Designing a minibinder against a cyanobacterial response regulator receiver protein

The target is a response regulator receiver protein from Cyanophyceae, possibly one domain of a larger chain.

Target sequence: MASLPRLVLVVEDVMAEQKLMLALLQRSGYKAVGHGSAEAAWDWLGSYELPALVVADIGLPGESGLDLCRRIRAHPDWHDLPVVMCSCRDREADRFWAQKQGATDYLTKPYTPQQLLKVVQKYVT

Starting binder, 94 residues: QKSFSSNFSEDEEELIEAALEYALRMIKRVLDGAPGLSAKEKKRFYKRAEKRLKKLSSEVRSSTEEDALSEYLENIAEFTARYRKKIRKAAAAQ

Computed backbone of the complex, before any changes:
Amino acid sequence: MASLPRLVLVVEDVMAEQKLMLALLQRSGYKAVGHGSAEAAWDWLGSYELPALVVADIGLPGESGLDLCRRIRAHPDWHDLPVVMCSCRDREADRFWAQKQGATDYLTKPYTPQQLLKVVQKYVT
Amino acid sequence: QKSFSSNFSEDEEELIEAALEYALRMIKRVLDGAPGLSAKEKKRFYKRAEKRLKKLSSEVRSSTEEDALSEYLENIAEFTARYRKKIRKAAAAQ
Repeated sequence: MASLPRLVLVVEDVMAEQKLMLALLQRSGYKAVGHGSAEAAWDWLGSYELPALVVADIGLPGESGLDLCRRIRAHPDWHDLPVVMCSCRDREADRFWAQKQGATDYLTKPYTPQQLLKVVQKYVT
Repeated sequence: QKSFSSNFSEDEEELIEAALEYALRMIKRVLDGAPGLSAKEKKRFYKRAEKRLKKLSSEVRSSTEEDALSEYLENIAEFTARYRKKIRKAAAAQ
């Protein structure tokens, strides 16, 4: 029995970290695409296929992952797109600030495969 | 020794290496944020973690167990989490 593809957009500038997340998602049956910057991810979001979820690192070079989240929330057609922020910052204030910027959820680094998939499963069916 | 030690595809080999690189980066980040440790102590912590993590990576590549990759990914993440706590405890004791 075939399922419809479930697409996750991963935004992470460190190649090893991007590859790890993409591979974990793909082995669990999700379709996944990665970009190394908020700018590239934004350009990609204007493509033919909208992802079911965005997982973005906060500490991106140039435009931050929080900046990307705010732009998504301001978009008339994408404002409800789930966005999970991923960061080494693990204080409650960091999670609260991300929530105030419109983030749907927060994944703290380092994460285990189980922790990643648990968060993703909340927003992708 | 030639490629006989690996039972994994190119994609799986890349995942094994990506997980190792990720773990080492996470160790470096906690060491960079540990002002209670000297530069020499930070180097010692890093080399010990590197040795252990590379051993895990080598062991998975030579394994014939069907769950080897999944267990490696969990084990490397678990080691990294525990070792980061060890570093923070050592830094706080200074």

The site spans the target's helical residues A16, E17, K19, L20, A23, L24 and R27, loop residues V14 and C88 to D90, and the stretch from K109 to Q115. The binder faces it with helices 1 and 3. Below, target residues are marked as such, and all others are the binder's. Every structure and outcome here is computed rather than measured, so real binding may differ.

Problem. Compared with the starting design, does E74->Q in helix 3 improve predicted binding?

Solution. No, predicted binding is on a par. E74 only grazes target T112, P113 and Q114, while glutamine hydrogen-bonds to target Q114. The new bond brings no clear benefit, and the start remains the running best.

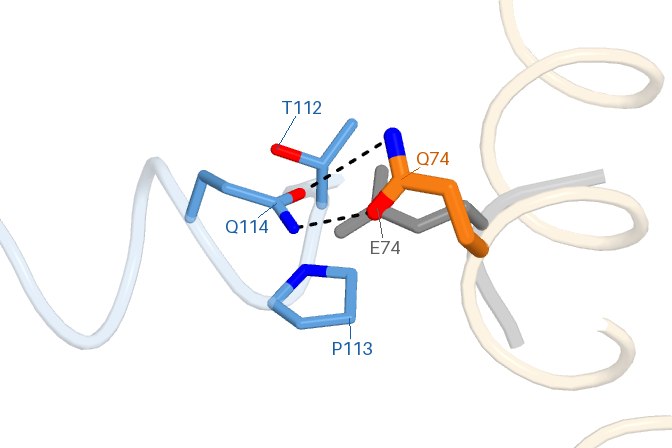
E74->Q beside target T112, P113 and Q114, with the old side chain gray, the new one orange and target residues blue. These views use one predicted model apiece and draw its polar contacts as dashes; the text follows the consensus of the predictions, so the two can differ.

Problem. Is R29->I in helix 1 a gain or a loss?

Solution. Seemingly neither; the prediction is a wash. R29 forms a salt bridge with target E17 and touches target C88, but lies near the like charge of target K109. Isoleucine keeps only the C88 contact, while E14 gains a salt bridge with target K19. These changes may cancel, and R29 stays.

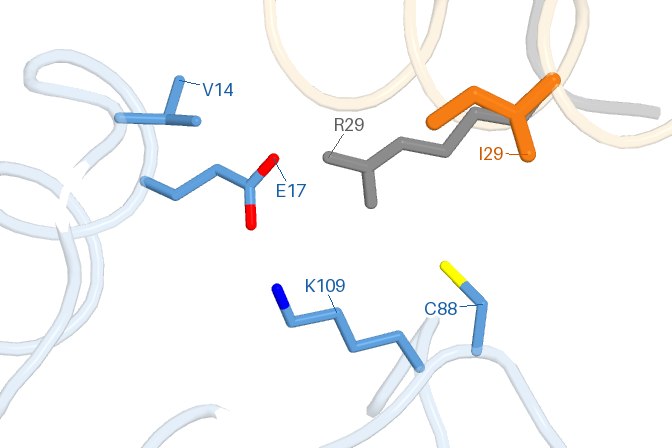
R29->I with target V14, E17, C88 and K109.

Problem. Suppose we introduce L73->F in helix 3. What happens to binding?

Solution. Predicted binding decreases. L73 lightly brushes target L24 and P113, and with phenylalanine the binder cannot be placed reliably. The ring may be too bulky for this gap, though there are no dependable contacts to confirm that. L73 stays.

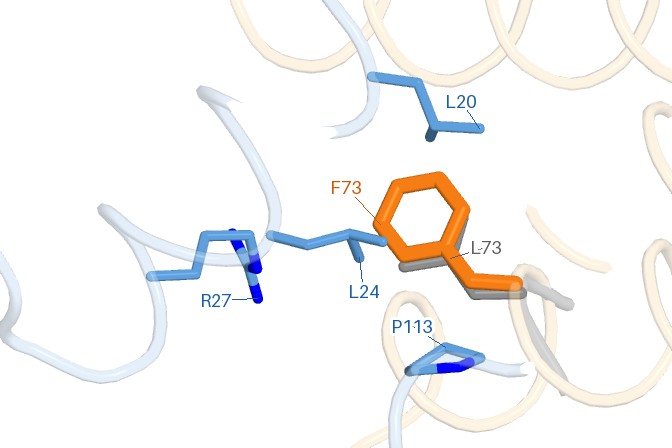
L73->F with target L20, L24, R27 and P113.

Problem. What happens if we go with D11->W in helix 1?

Solution. Binding is expected to weaken. D11 has no lasting contact with the target, and the tryptophan version has no dependable modelled position. The contacts leave the loss unexplained, and the edit is dropped.

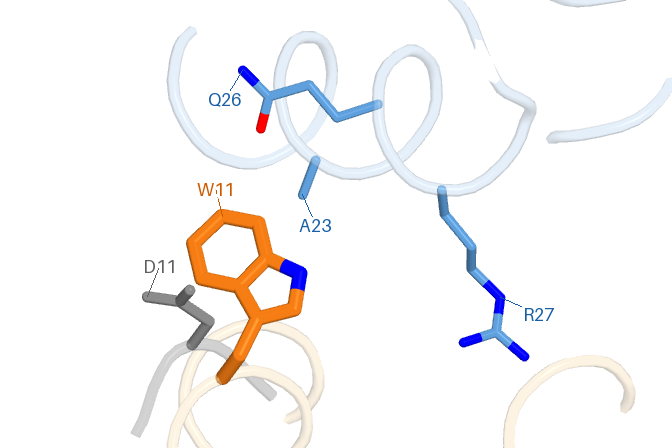
D11->W with target A23, Q26 and R27.

Problem. Is the Y22->F variant, in helix 1, expected to keep, gain or lose binding?

Solution. It is likely to gain binding. Y22 rests against target E17, L20 and P110 and hydrogen-bonds to the backbone of target Y111. Without the hydroxyl, the ring lies against target E17, L20, K109 and Y111. R84 gains a hydrogen bond to the backbone of target K109, while R25 loses some packing with target E17. A purely nonpolar ring may settle better here, since burying a hydroxyl costs it its bonds to water. F22 joins the running best.

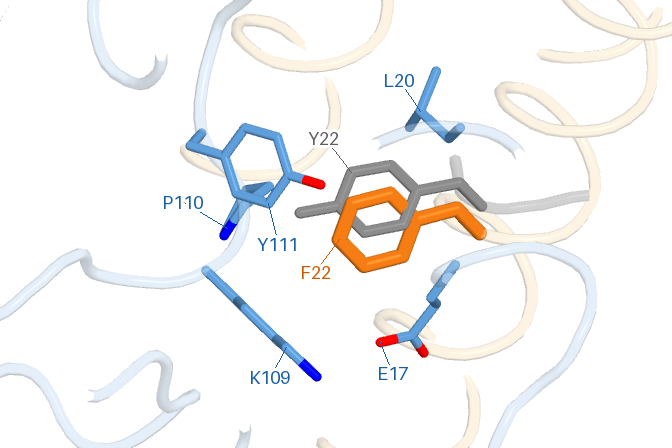
Y22->F with target E17, L20, K109, P110 and Y111.

Problem. Should R29->Y be considered a downgrade from the running best?

Solution. No, it is a predicted upgrade. In this background R29 touches target C88 and sits near target K109 with no salt bridge to compensate. Tyrosine keeps the C88 contact without the repulsion, and F22 gains contact with target P110. Isoleucine also removed the charge without helping, so the ring's shape or the changed background probably matters too. Y29 is carried forward.

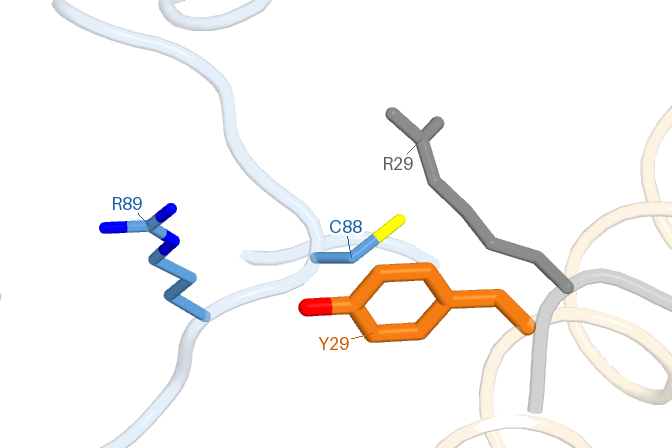
R29->Y with target C88 and R89.

Problem. Does L15->Y + L69->F, in helices 1 and 3, improve on the running best?

Solution. No, predicted binding declines sharply. L15 lies against target L20 and A23, whereas tyrosine meets target K19 and A23. Position 69 only skims target R27 either way. Elsewhere E21 loses target A16, M26 loses target P110, and E74 loses its hydrogen bond to the backbone of target Q114. Added bulk may shift the whole binder, but neither edit can be blamed alone. Both are dropped.

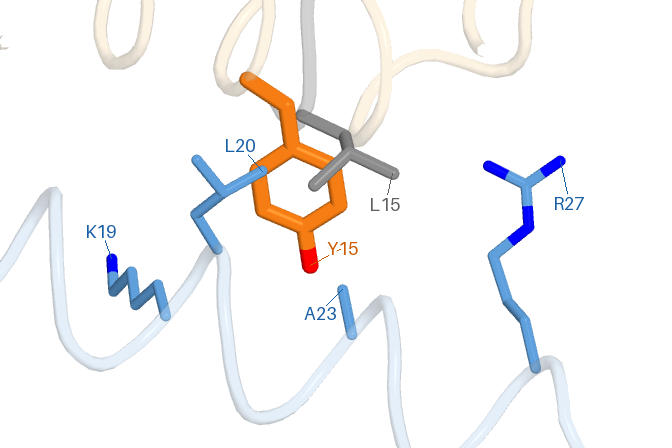
L15->Y with target K19, L20, A23 and R27.

Problem. Is L15->F + A18->N, both in helix 1, a gain or a loss?

Solution. Seemingly a large loss in predicted binding. F15 keeps leucine's contacts with target L20 and A23, and N18 keeps alanine's with target A16. L73 and R84 pick up target L24 and P110 respectively, but E74 again loses its backbone bond. The contacts explain little of so large a drop, though larger side chains may hold the helices apart. Neither edit is kept.

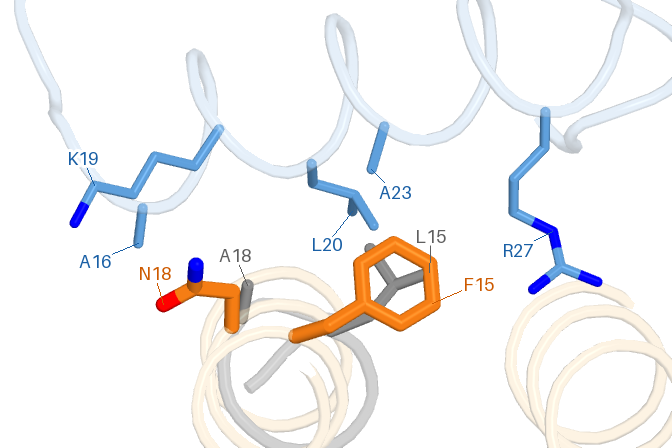
L15->F + A18->N with target A16, K19, L20, A23 and R27.

Problem. Suppose we introduce F22->I + A81->E, in helices 1 and 3. What happens to binding?

Solution. Predicted binding decreases. Isoleucine retains target E17, K109 and P110 but not L20 or Y111, and glutamate gives up alanine's faint touch on target P110. M26 loses target K109 and gains D90, Y29 reaches target R89, and R25 comes near the like charge of target K109. E21 and E74 also lose contacts. Either edit could drive this rearrangement, and both are discarded.

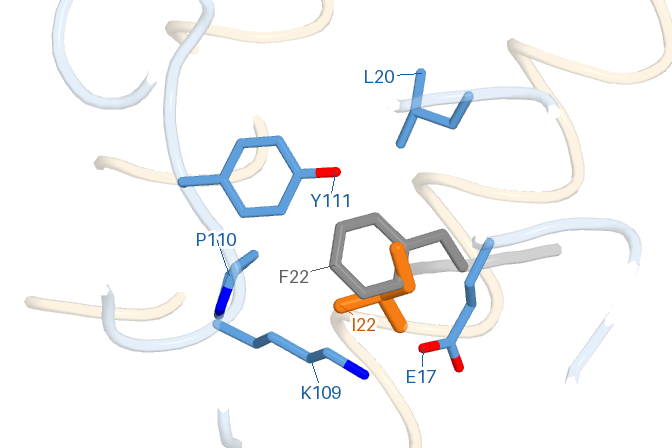
F22->I with target E17, L20, K109, P110 and Y111.

Problem. What happens if we go with E66->P in a binder loop?

Solution. Nothing really; the prediction is roughly unchanged. Neither residue holds a contact with the target, and the loop apparently tolerates proline's rigid backbone. E66 stays.

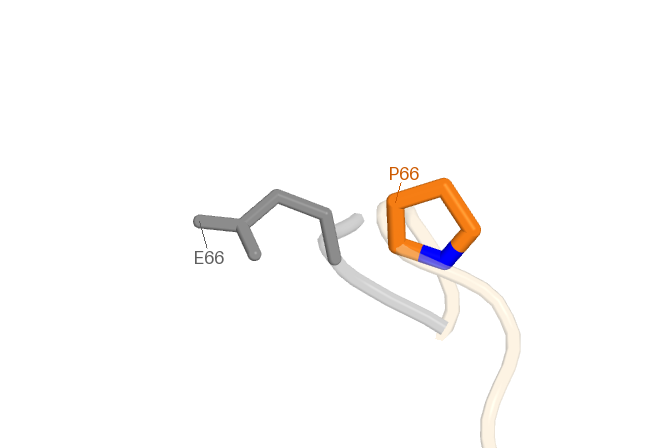
E66->P, with no target residue close enough to be drawn.

Problem. Is the M26->A variant, in helix 1, expected to keep, gain or lose binding?

Solution. It is likely to lose a great deal of binding. M26 nestles against target C88, K109 and P110, while alanine scarcely reaches C88 and P110. Methionine's long, flexible, nonpolar chain probably fills a space that a methyl group leaves empty. M26 stays.

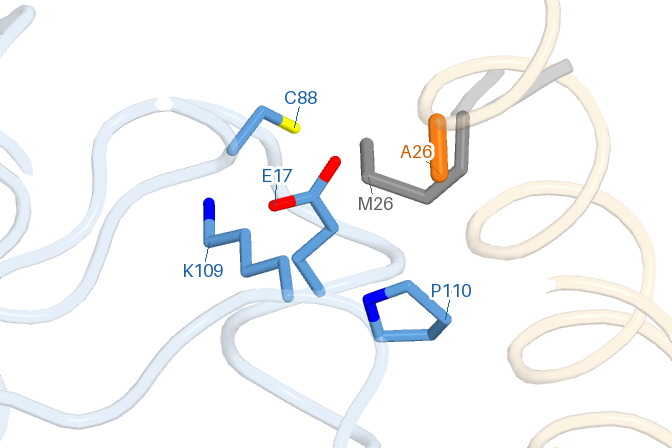
M26->A with target E17, C88, K109 and P110.

Problem. Should E74->K + A81->Q, both in helix 3, be considered a downgrade?

Solution. No, the pair is a predicted upgrade. E74 here hydrogen-bonds to target T112 and the backbone of Q114, and lies against target P113 and Q114. Lysine merely grazes target P113, which L73 loses. Meanwhile Q81 replaces alanine's faint contact with hydrogen bonds to the backbone of target P110 and to target Q115. Glutamine's amide can both donate and accept such bonds, making it a plausible contributor, but its effect is not isolated. Both edits enter the running best.

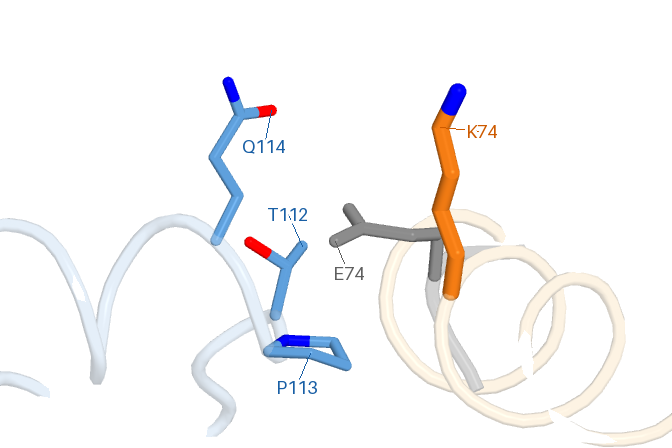
E74->K with target T112, P113 and Q114.

Problem. Does M26->A + L31->A, both in helix 1, improve on the running best?

Solution. No, predicted binding declines steeply. A26 retains target P110 but loses C88 and K109, while R84 gains target P110. Position 31 is off the interface with either residue. Since M26->A was very costly alone, it probably accounts for much of this loss. Both edits are dropped.

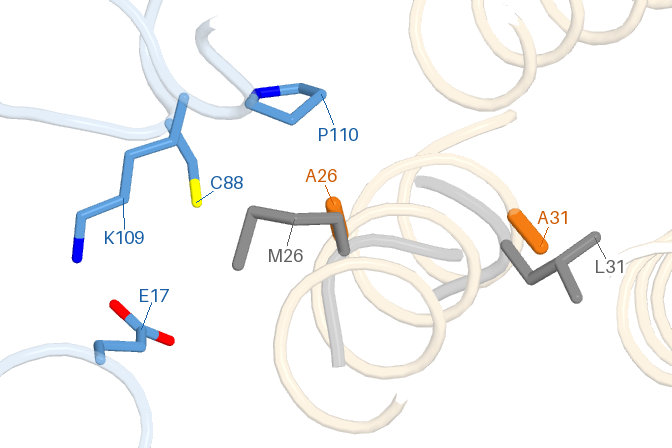
M26->A + L31->A with target E17, C88, K109 and P110.

Problem. Is L24->I in the binder's helix 1 a gain or a loss?

Solution. Seemingly neither, as predicted binding holds level. Neither side chain engages the target, and the two are alike in size and hydrophobicity. The binder keeps L24.

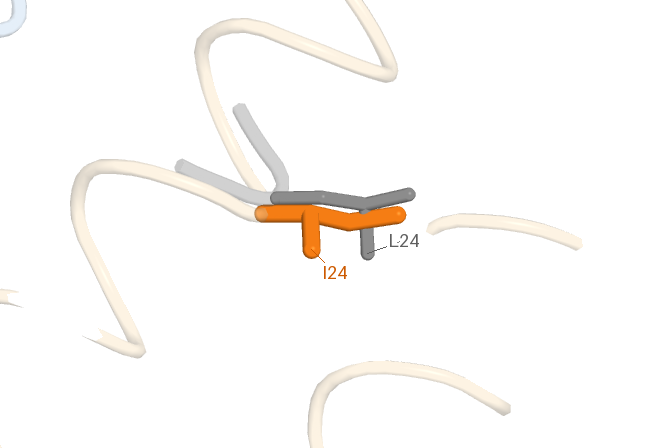
Binder L24->I, with no target residue near enough to be drawn.

Problem. Suppose we introduce F22->L. What happens to binding?

Solution. Predicted binding stays about put. Leucine keeps target E17, K109 and P110 but loses L20 and Y111, and E21 loses target A16. In possible compensation, L73, A77 and R84 gain target P113, Y111 and D90 respectively. A ring is therefore not essential here. Isoleucine made the same contacts as leucine, so that earlier loss may reflect its branching or the accompanying A81->E. F22 stays.

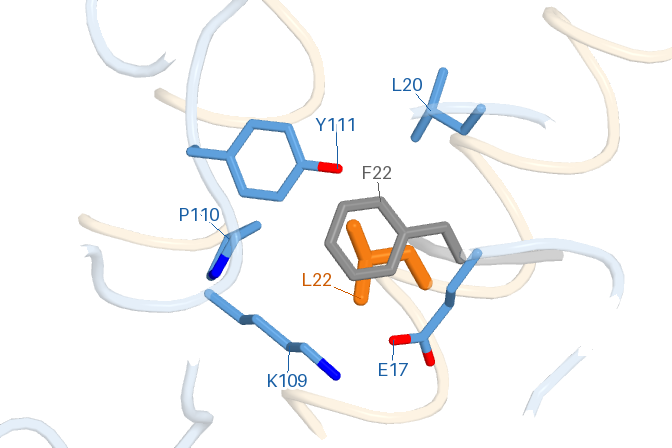
F22->L with target E17, L20, K109, P110 and Y111.

Problem. What happens if we go with L69->Q + R88->Y, both in helix 3?

Solution. Binding is expected to weaken. Q69 turns a glancing contact with target R27 into a hydrogen bond, but Y88 trades arginine's salt bridge with target D90 for a faint touch. The lost charge pair may outweigh the new bond, although the edits are not separated. Neither is kept.

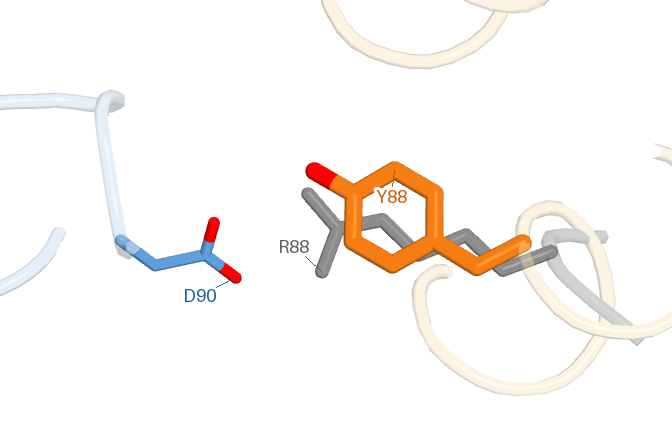
R88->Y with target D90.

Problem. Is the S70->T variant, in helix 3, expected to keep, gain or lose binding?

Solution. It is likely to keep it. Serine just brushes target R27, and threonine makes no lasting contact, so little seems to be at stake. S70 stays.

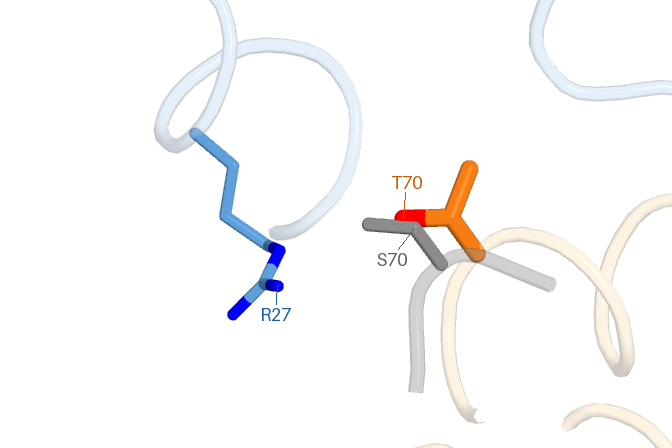
S70->T with target R27.

Problem. Should L15->T + K74->E, in helices 1 and 3, be considered a downgrade?

Solution. No, it is a predicted upgrade. T15 keeps target A23 and releases L20, which A18 and A19 now meet. L69 settles against target R27, while E14 loses its salt bridge with target K19. The restored E74 lies against target P113 and again hydrogen-bonds to the backbone of target Q114. A smaller residue at 15 may let the helices draw closer, but the credit cannot be divided between the edits. Both are carried forward.

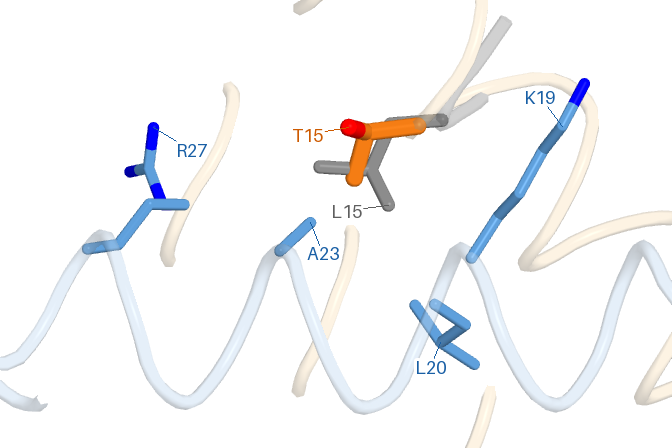
L15->T with target K19, L20, A23 and R27.

The overall best carries L15->T + Y22->F + R29->Y + A81->Q. It is predicted to bind far better than the start, with a confidently modelled interface.

Final sequence: QKSFSSNFSEDEEETIEAALEFALRMIKYVLDGAPGLSAKEKKRFYKRAEKRLKKLSSEVRSSTEEDALSEYLENIAEFTQRYRKKIRKAAAAQ

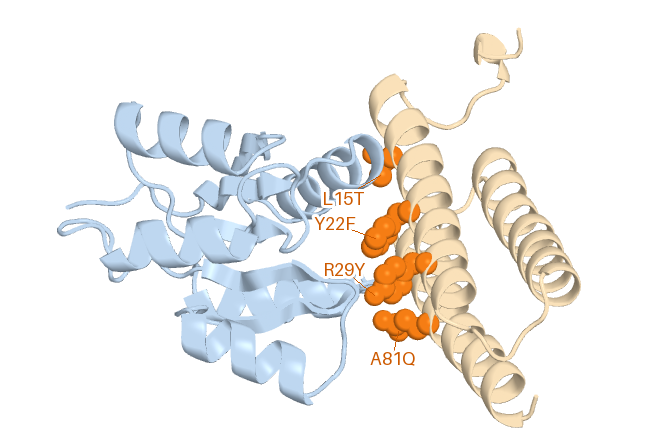
The final complex, with the target pale blue, the binder pale orange and side chains that differ from the start as orange spheres.

On helix 1, the predictions favor a nonpolar core. They call for a long side chain such as M26 against target C88, K109 and P110, phenylalanine or leucine at 22 beside it, and Y29 against target C88. R25 adds a salt bridge with target E17. Facing target A16, L20 and A23, the small residues T15, A18 and A19 appear to suit the surface.

On helix 3, the predictions favor polar partners: Q81 for the backbone of target P110 and for Q115, E74 for the backbone of target Q114, and R84 and R88 for target D90. The evidence here is less direct, coming from paired edits and modelled contacts.

The predictions argue against alanine at 26, phenylalanine at 73 and tryptophan at 11. With less certainty, because these came in pairs, they also disfavor aromatic rings at 15 and giving up the positive charge at 88.